# Reshaping a nanobody against Cx9C motif-containing protein 4

## The starting interface

The target is the mitochondrial Cx9C motif-containing protein 4 from leotiomyceta, possibly just one domain of it. The binder is a 112-residue nanobody, numbered sequentially along its chain.

Target sequence: MPLKNDIATEQPCHSKACAIQDCLAKNNYSEEKCRSQVDALYDCCNAFYEKNGDDATSVSCPKAHLLRLKMKQRSEERQA

Starting design: EVQLVESGGGLVQAGGSLRLSCVASGIDSNGWFSAWYRQPPGNERDWVATIIGDEIVYADSVKGRFTVSRDNAKNTLYLQMNSLEPEDTATYYCWDIIDEIWGQGTLVTVSS

Predicted structure:
């Protein structure tokens, strides 16, 4: 999904979420080929919460607690 | 531990409607990146629709007939299926990218 320049309505990390869907569509919905895009969303969402606090919201991000759990799990997978 | 539970399947006449539910338990994921898939008997699993935040994308075969919605307060994802045809017969699964798990599926049978 191409990103439009709409300065009135851009949501935090929305472009990263769209990148995941574009990757899945391009790769016949095989999520293993799109793990880097998922990680980029996690990094964006983590930065969002660090800046705005865990009570902030974005429709493109999991809740902060869940985000950190998944990032820890992903980090442990890399060390295996 | 997180579980996804699909429900709402059943036997319906062609032209009819069903609404499927997918309830996530154990983790408050709110379904921000989820998908519906279906597996027709004896065939491969086909993609139906994906929801990312507020964006919903449908497979061409269901566009205009199926609608995805989400109730964040209930951690529930819905699939409203209208104008059903026998080719829609399949076991329907929800999937969540955060949990990387599938539900057990709910069978939809559309008779002529």
């Amino acid at each position: 999904m191409p990103l439009k320049n709409d300065i009135a309505t851009e949501q935090p990390c929305h472009s990263k979420a769209c990148a995941i869907q574009d990757c899945l569509a391009k790769n016949n919905y095989s999520e293993e080929k799109c793990r880097s895009q998922v990680d980029a969303l996690y990094d964006c969402c983590n930065a969002f919460y660090e800046k705005n606090g865990d009570d902030a919201t974005s429709v493109s991000c999991p809740k902060a607690h869940l985000l950190r759990l998944k990032m820890k799990q992903r980090s442990e997978e890399r060390q295996a | 531990e997180v579980q996804l539970v699909e429900s709402g399947g059943g036997l319906v006449q062609a032209g009819g409607s069903l609404r499927l539910s997918c309830v996530a338990s154990g983790i408050d994921s709110n379904g921000w990146f989820s998908a519906w898939y279906r597996q027709p008997p004896g065939n491969e699993r086909d993609w139906v629709a994906t929801i990312i935040g507020d964006e919903i994308v449908y497979a061409d075969s269901v566009k205009g007939r199926f609608t995805v919605s989400r109730d964040n307060a209930k951690n529930t994802l819905y699939l409203q299926m209208n104008s059903l045809e026998p080719e829609d017969t399949a076991t329907y699964y929800c999937w969540d990218i955060i949990d990387e798990i599938w539900g057990q599926g709910t069978l939809v049978t559309v008779s002529s």

Every structure and binding outcome here is computed, not measured.

In the binder's CDR1, D28 forms a salt bridge with target K63, W32 rests on target L41, C61 and P62, and F33 meets target I20. In CDR2, T50, I52 and E55 lie against target Q21, A17 and H14, respectively. In CDR3, W95 touches target E31, I98 sits on target Y42 and P62, and E100 pairs with target R74. Framework residues Y37 and W47 lean on target Y29.

Each mutant is made from, and compared with, the best design so far, called the incumbent. All mutations are in the binder.

## CDR1 and CDR2

Problem: Does I27->S + D28->N + F33->Y give better affinity than the starting design has?

Solution: No, predicted affinity is about equal, so the start remains the incumbent. Neutral N28 loses the salt bridge to target K63, and S27 only grazes that lysine. Y33 trades target I20 for A17, L41 and S60, which may offset the loss.

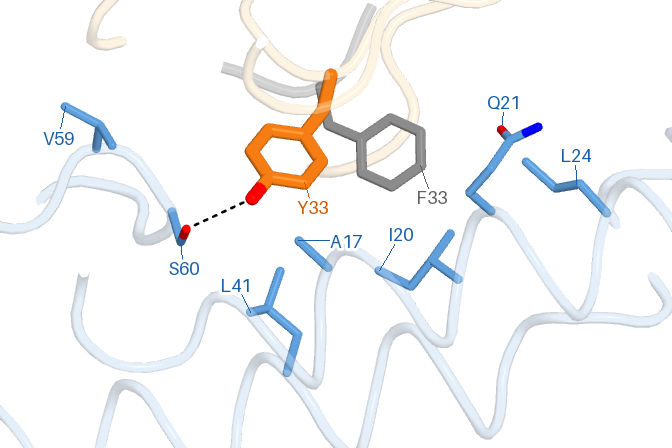
F33->Y near target A17, I20, L41 and S60, with the old side chain gray, the new one orange and target residues blue. Each close-up shows one of several predicted models, with close polar atoms joined by dashes; a bond that most other predictions lack is treated as absent in the text.

Problem: Does I27->W + D28->E + N30->Q + F33->M reduce affinity for the target?

Solution: No, predicted affinity seems steady, and the incumbent stays. W27 settles on target H65 and L66, and flexible M33 spans target A17, I20 and Q21. E28 keeps the negative charge but loses the salt bridge, while Q30 finds no lasting partner. Gains and losses may cancel.

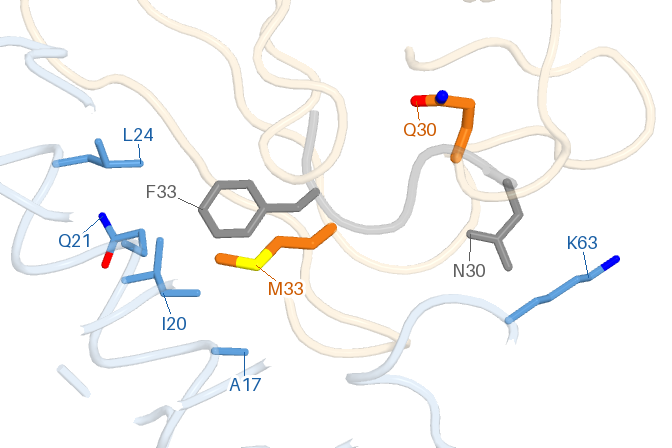
F33->M and N30->Q with target A17, I20, Q21 and K63.

Problem: Can you tell me whether D28->G + I52->F improves or worsens binding?

Solution: It improves predicted binding, and both mutations carry forward. Where I52 touches only target A17, F52 covers A17, C18 and Q21, plausibly because a flat ring suits this helix face. G28 gives up the salt bridge to target K63. The pose also shifts: binder W32 reaches target H14, F33 gains target Q21 as T50 loses it, and Y37 hydrogen-bonds to the backbone of target Y29. Neither mutation can take sole credit.

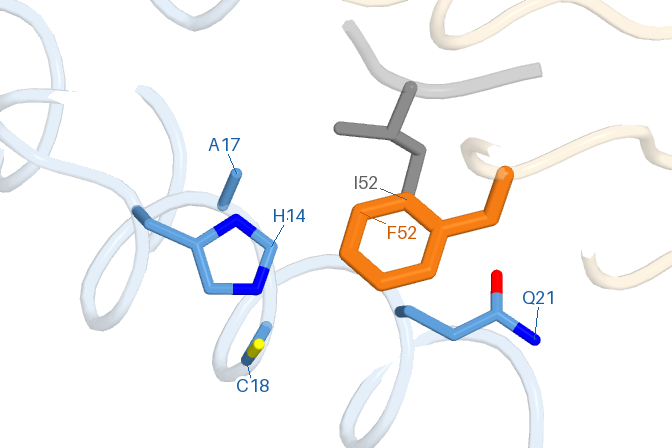
I52->F with target H14, A17, C18 and Q21.

## CDR3 and the target's basic patch

Problem: Consider G28->L + E100->D + I101->K. Does it raise, lower or preserve binding?

Solution: It lowers predicted binding and is dropped. E100 rests on target V38 and pairs with R74, but D100, one carbon shorter, apparently reaches neither. K101 finds no partner, L28 only brushes target K63 and L66, and binder W32 loses target H14.

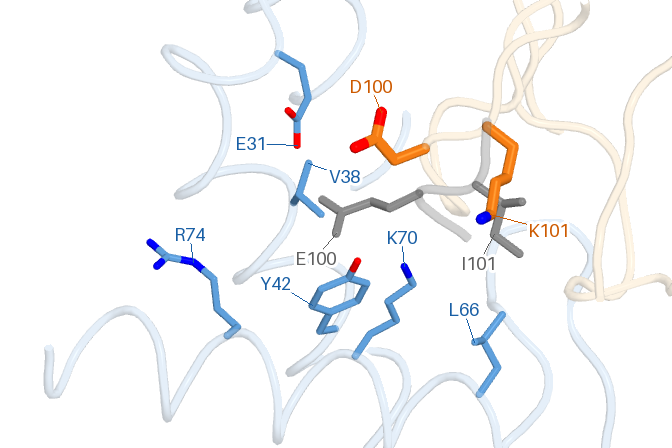
E100->D and I101->K with target V38, K70 and R74.

Problem: Does V57->H + E100->Q give better affinity than the incumbent has?

Solution: Yes, much better predicted affinity, and this mutant takes over. Q100 has glutamate's length without its charge. It stays on target V38 and replaces the R74 salt bridge with a backbone hydrogen bond to target K70, a bond that binder D99 loses. H57, like the valine, only skims target Q21 and Y29. A neutral amide may cost less to shield from water than an acid, but the contacts do not explain so large a gain.

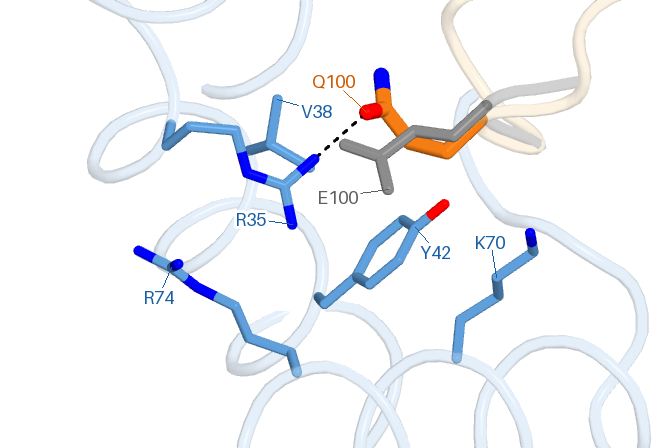
E100->Q with target V38, Y42, K70 and R74.

## The surface around target I20 and Q21

Problem: Does F33->N + F52->Y reduce affinity?

Solution: Yes, predicted affinity falls sharply, so the incumbent stands. F33 covers target I20, Q21 and L24, whereas small, polar N33 hardly reaches target A17. Y52 keeps target C18 but loses A17 and Q21, perhaps because its hydroxyl fits poorly. Binder R45 also loses its salt bridge to target E31.

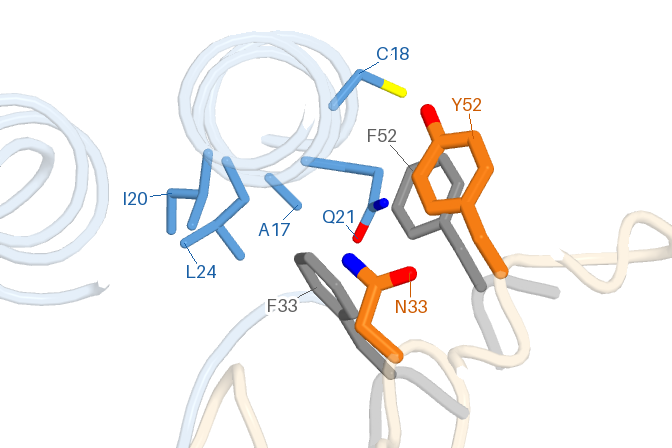
F52->Y and F33->N with target A17, C18, I20, Q21 and L24.

Problem: Can you tell me whether H57->F + I101->F improves or worsens binding?

Solution: Neither; the prediction looks neutral, and neither mutation is kept. F57 lies against target Q21 and F101 against target L66 and K70, where the old residues make only glancing contact. Extra packing at these edges apparently adds little.

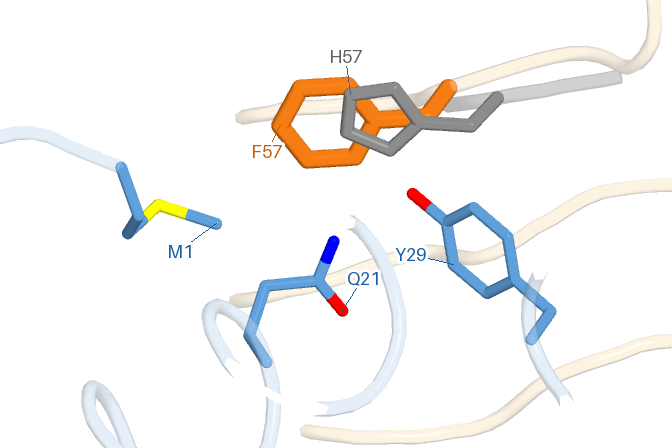
H57->F with target Q21 and Y29.

Problem: Consider F33->A + T50->F. Does it raise, lower or preserve binding?

Solution: It lowers modelled binding and is set aside. F50 makes firmer contact with target Q21 and Y29, and binder E55 gains a hydrogen bond to target Q21. A33, however, leaves target I20, Q21 and L24. The new ring seemingly cannot make up for the missing one.

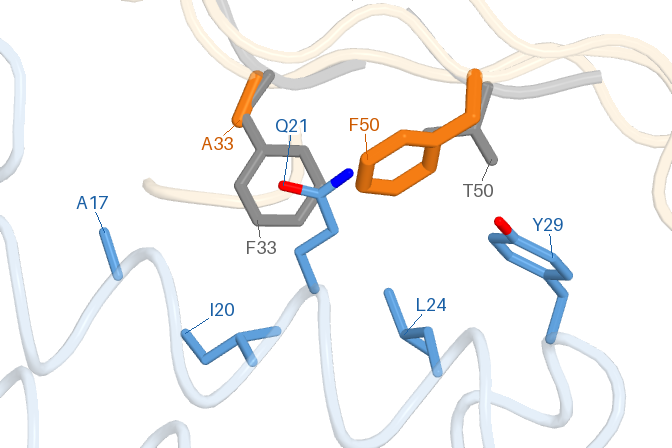
T50->F and F33->A with target I20, Q21, L24 and Y29.

Problem: Does I27->F + F33->Y + T50->G + I98->G give better affinity than the incumbent has?

Solution: No, far poorer predicted affinity, and the incumbent stays. The mutant cannot be placed reliably on the target, so its contacts are unknown. Glycine removes the I98 side chain that sits on target S60, C61 and P62, and two new glycines may loosen the binding surface. Y33 appears earlier in a neutral mutant, making it a weaker suspect.

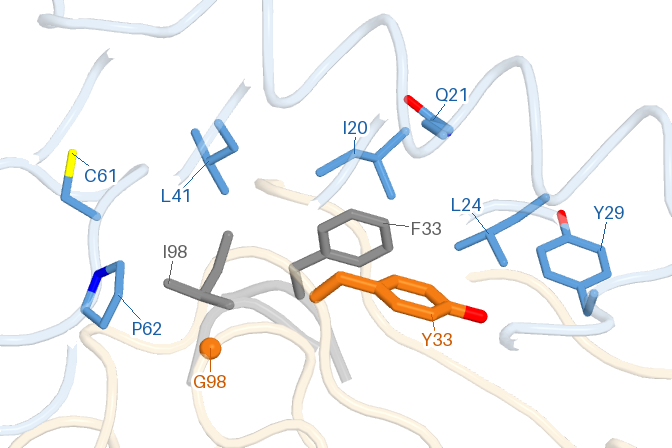
I98->G and F33->Y with target I20, Q21, L24, C61 and P62.

Problem: Does F33->S + I98->F reduce affinity?

Solution: Yes, computed affinity decreases, so both mutations are discarded. S33 makes no lasting contact. F98 keeps the backbone hydrogen bond to target Y42 and spreads over A17, I20, L41 and S60, but leaves C61 and P62. It seems to fill some of the space F33 vacates at the expense of its own site.

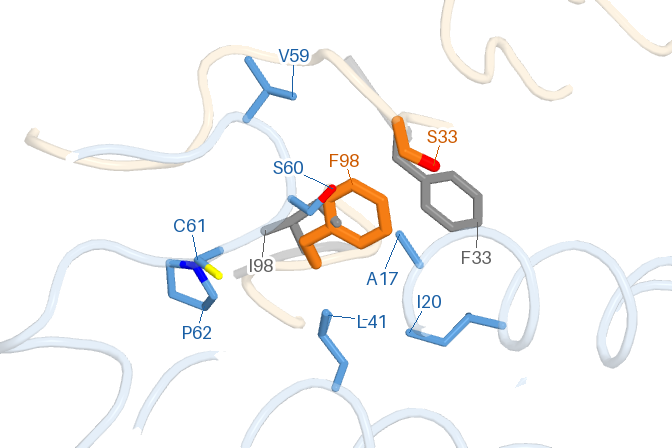
I98->F and F33->S with target A17, I20, L41, S60, C61 and P62.

## CDR3 and its neighboring loops

Problem: Can you tell me whether F52->W + D99->E improves or worsens binding?

Solution: It greatly worsens predicted binding and is not adopted. W52 touches the same target residues as F52, but binder W32 loses target H14 and A17, and F33 loses target I20. The larger ring may crowd its neighbors. E99 also moves from target L66 to P62 and gains a backbone hydrogen bond to target K70, so the cause is not isolated.

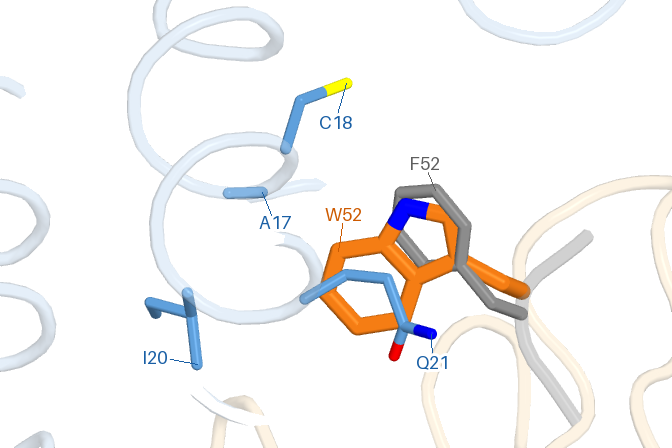
F52->W with target A17, C18, I20 and Q21.

Problem: Consider F33->L + H57->G + D99->S + I101->V. Does it raise, lower or preserve binding?

Solution: It lowers predicted binding steeply, and the incumbent holds. All four side chains shrink. L33, G57 and V101 have no stable contact, and S99 only grazes target Y42, L66 and K70. Binder R45 and Q100 lose their bonds to target E31 and K70, respectively. Hydrophobicity alone does not seem to keep position 33 engaged.

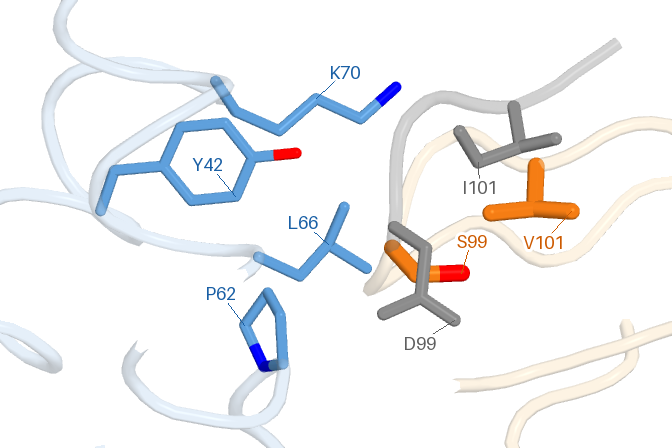
D99->S and I101->V with target Y42, L66 and K70.

Problem: Does W32->F + I97->V + D99->K give better affinity than the incumbent has?

Solution: Yes, better predicted affinity, and all three carry forward. F32 keeps target H14 and exchanges A17 for V59, a natural partner for a nonpolar ring. V97 stays marginal beside target I20. K99 rests on target L66 as the aspartate does, despite the reversed charge. The smaller ring may fit better, though its share is unknown.

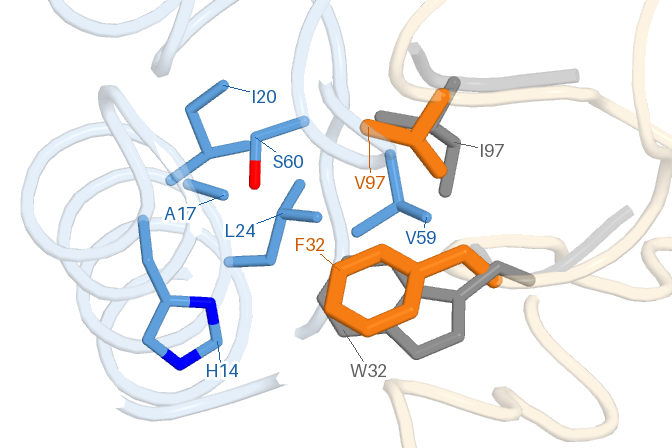
W32->F and I97->V with target H14, A17, I20 and V59.

Problem: Does F32->Y + H57->I + Q100->E + I101->L reduce affinity?

Solution: Yes, predicted affinity drops heavily, and the mutant is dropped. Yet Y32 hydrogen-bonds to target H14, and E100 forms salt bridges with target K70 and R74. I57 remains peripheral and L101 makes no steady contact. The backbone hydrogen bond at position 100 disappears, and binder I98 loses target C61. This fits a preference for glutamine at 100, without proving it.

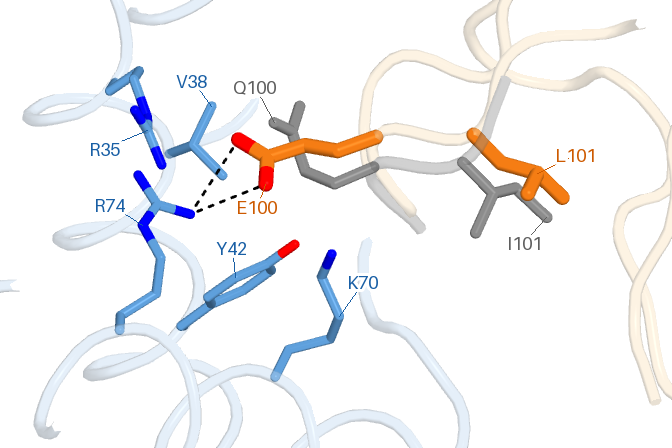
Q100->E and I101->L with target V38, K70 and R74.

## Around target H14 and V59

Problem: Can you tell me whether G53->E + I56->L improves or worsens binding?

Solution: Neither; predicted binding is about the same, so the incumbent stays. E53 lies against target H14 and hydrogen-bonds to it, which glycine does not. Position 56 stays off the target. The new bond may only repay the cost of displacing water.

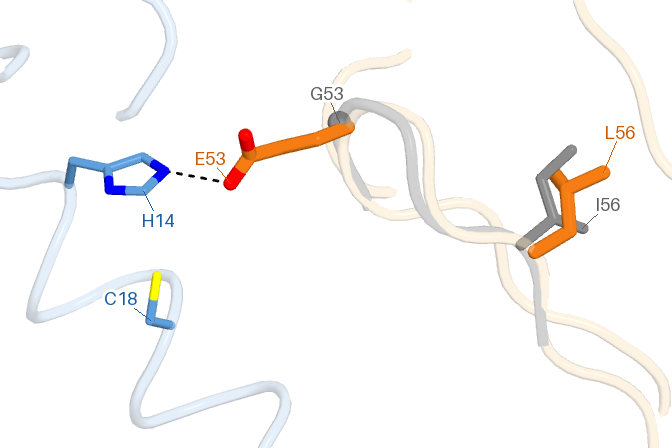
G53->E and I56->L with target H14 and C18.

Problem: Consider S29->A + G31->L + S34->M + G53->E. Does it raise, lower or preserve binding?

Solution: It raises predicted binding, and this mutant becomes the incumbent. E53 again engages target H14, while binder F32 moves from that histidine to target S60. A29, L31 and M34 make no lasting target contact. Since E53 brings no gain in the previous mutant, these three may help indirectly by shaping CDR1.

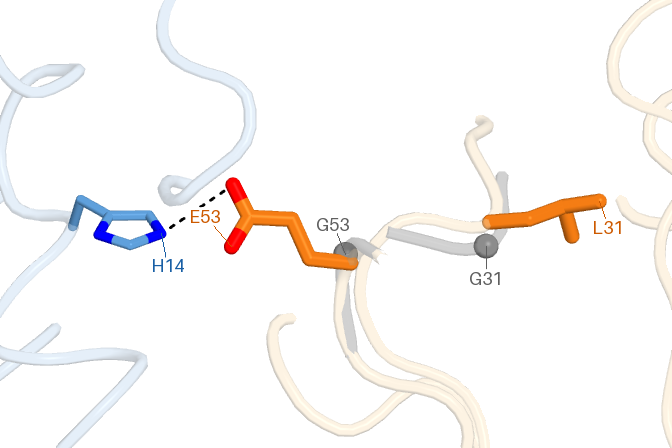
G53->E and G31->L with target H14.

Problem: Does F32->L + I56->L give better affinity than the incumbent has?

Solution: No, poorer predicted affinity, so neither is kept. L32 holds target V59 but loses S60. Binder F33 comes off target I20 and Q21, and R45 loses its salt bridge. L56 touches nothing on the target and appears earlier in a neutral mutant, which suggests that the ring at 32 helps seat its neighbor.

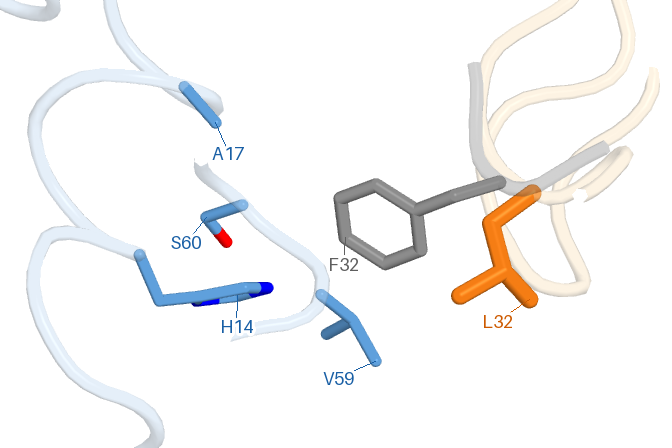
F32->L with target H14, V59 and S60.

## CDR3 and the target loop at C61

Problem: Does I98->L + I101->D reduce affinity?

Solution: Yes, predicted affinity falls a long way, and the incumbent remains. L98 keeps target L41, S60 and the backbone bond to Y42, but loses C61 and P62, so isoleucine's branching may matter. D101 forms a salt bridge with target K70, while the backbone bond to that lysine passes from binder Q100 to K99.

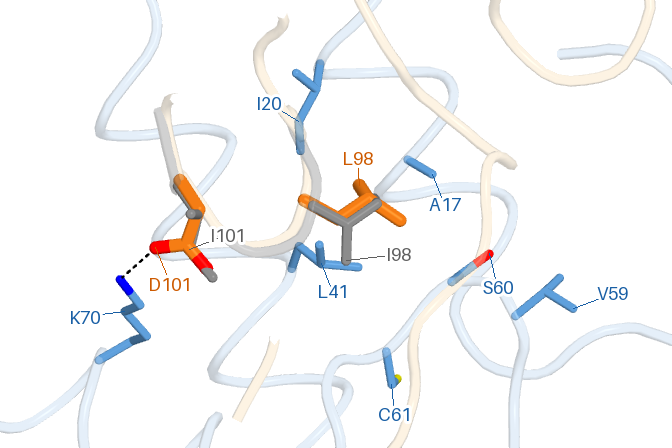
I98->L and I101->D with target L41, S60, C61 and K70.

Problem: Can you tell me whether F32->L + F33->N + K99->L improves or worsens binding?

Solution: It worsens predicted binding and is discarded. L32 loses target S60, and N33 loses target I20 and Q21. L99 adds target P62 and takes over the backbone bond to target K70, but binder I98 slips off target S60 and C61. The extra CDR3 contact apparently cannot offset the loss of both CDR1 rings.

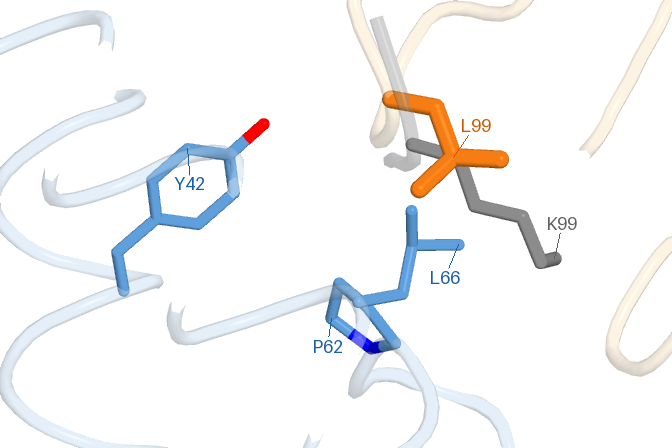
K99->L with target Y42, P62 and L66.

## The final interface

The best design is the last incumbent, carrying D28->G + S29->A + G31->L + W32->F + S34->M + I52->F + G53->E + V57->H + I97->V + D99->K + E100->Q. Its predicted binding is far better than the start's, and its interface is modelled with confidence.

Final design: EVQLVESGGGLVQAGGSLRLSCVASGIGANLFFMAWYRQPPGNERDWVATIFEDEIHYADSVKGRFTVSRDNAKNTLYLQMNSLEPEDTATYYCWDVIKQIWGQGTLVTVSS

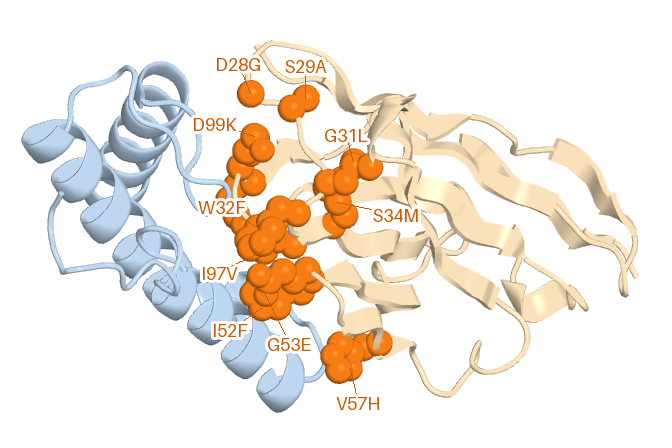
The final complex, with the target pale blue, the binder pale orange and side chains that differ from the start as orange spheres.

## What the target wants

The predictions favor three phenylalanines on the binder: F32 on target V59 and S60, F33 on target I20 and Q21, and F52 on target A17, C18 and Q21. In CDR3 they favor branched I98 on target L41, S60, C61 and P62, with its backbone bonded to Y42, and long, neutral Q100 on target V38 with a backbone bond to K70.

Around this core, binder E53 meets target H14 and K99 meets target L66. Binder Y37 and W47 hold target Y29, while R45, W95 and W102 surround target E31.

Because mutations come in groups, preferences at single positions remain inferences. The predictions disfavor leucine at 32, small residues or leucine at 33, tyrosine or tryptophan at 52, replacing I98, and acids at 100. They give little reason to add salt bridges to target K70 and R74, or bulk at the edges, especially when the central packing suffers.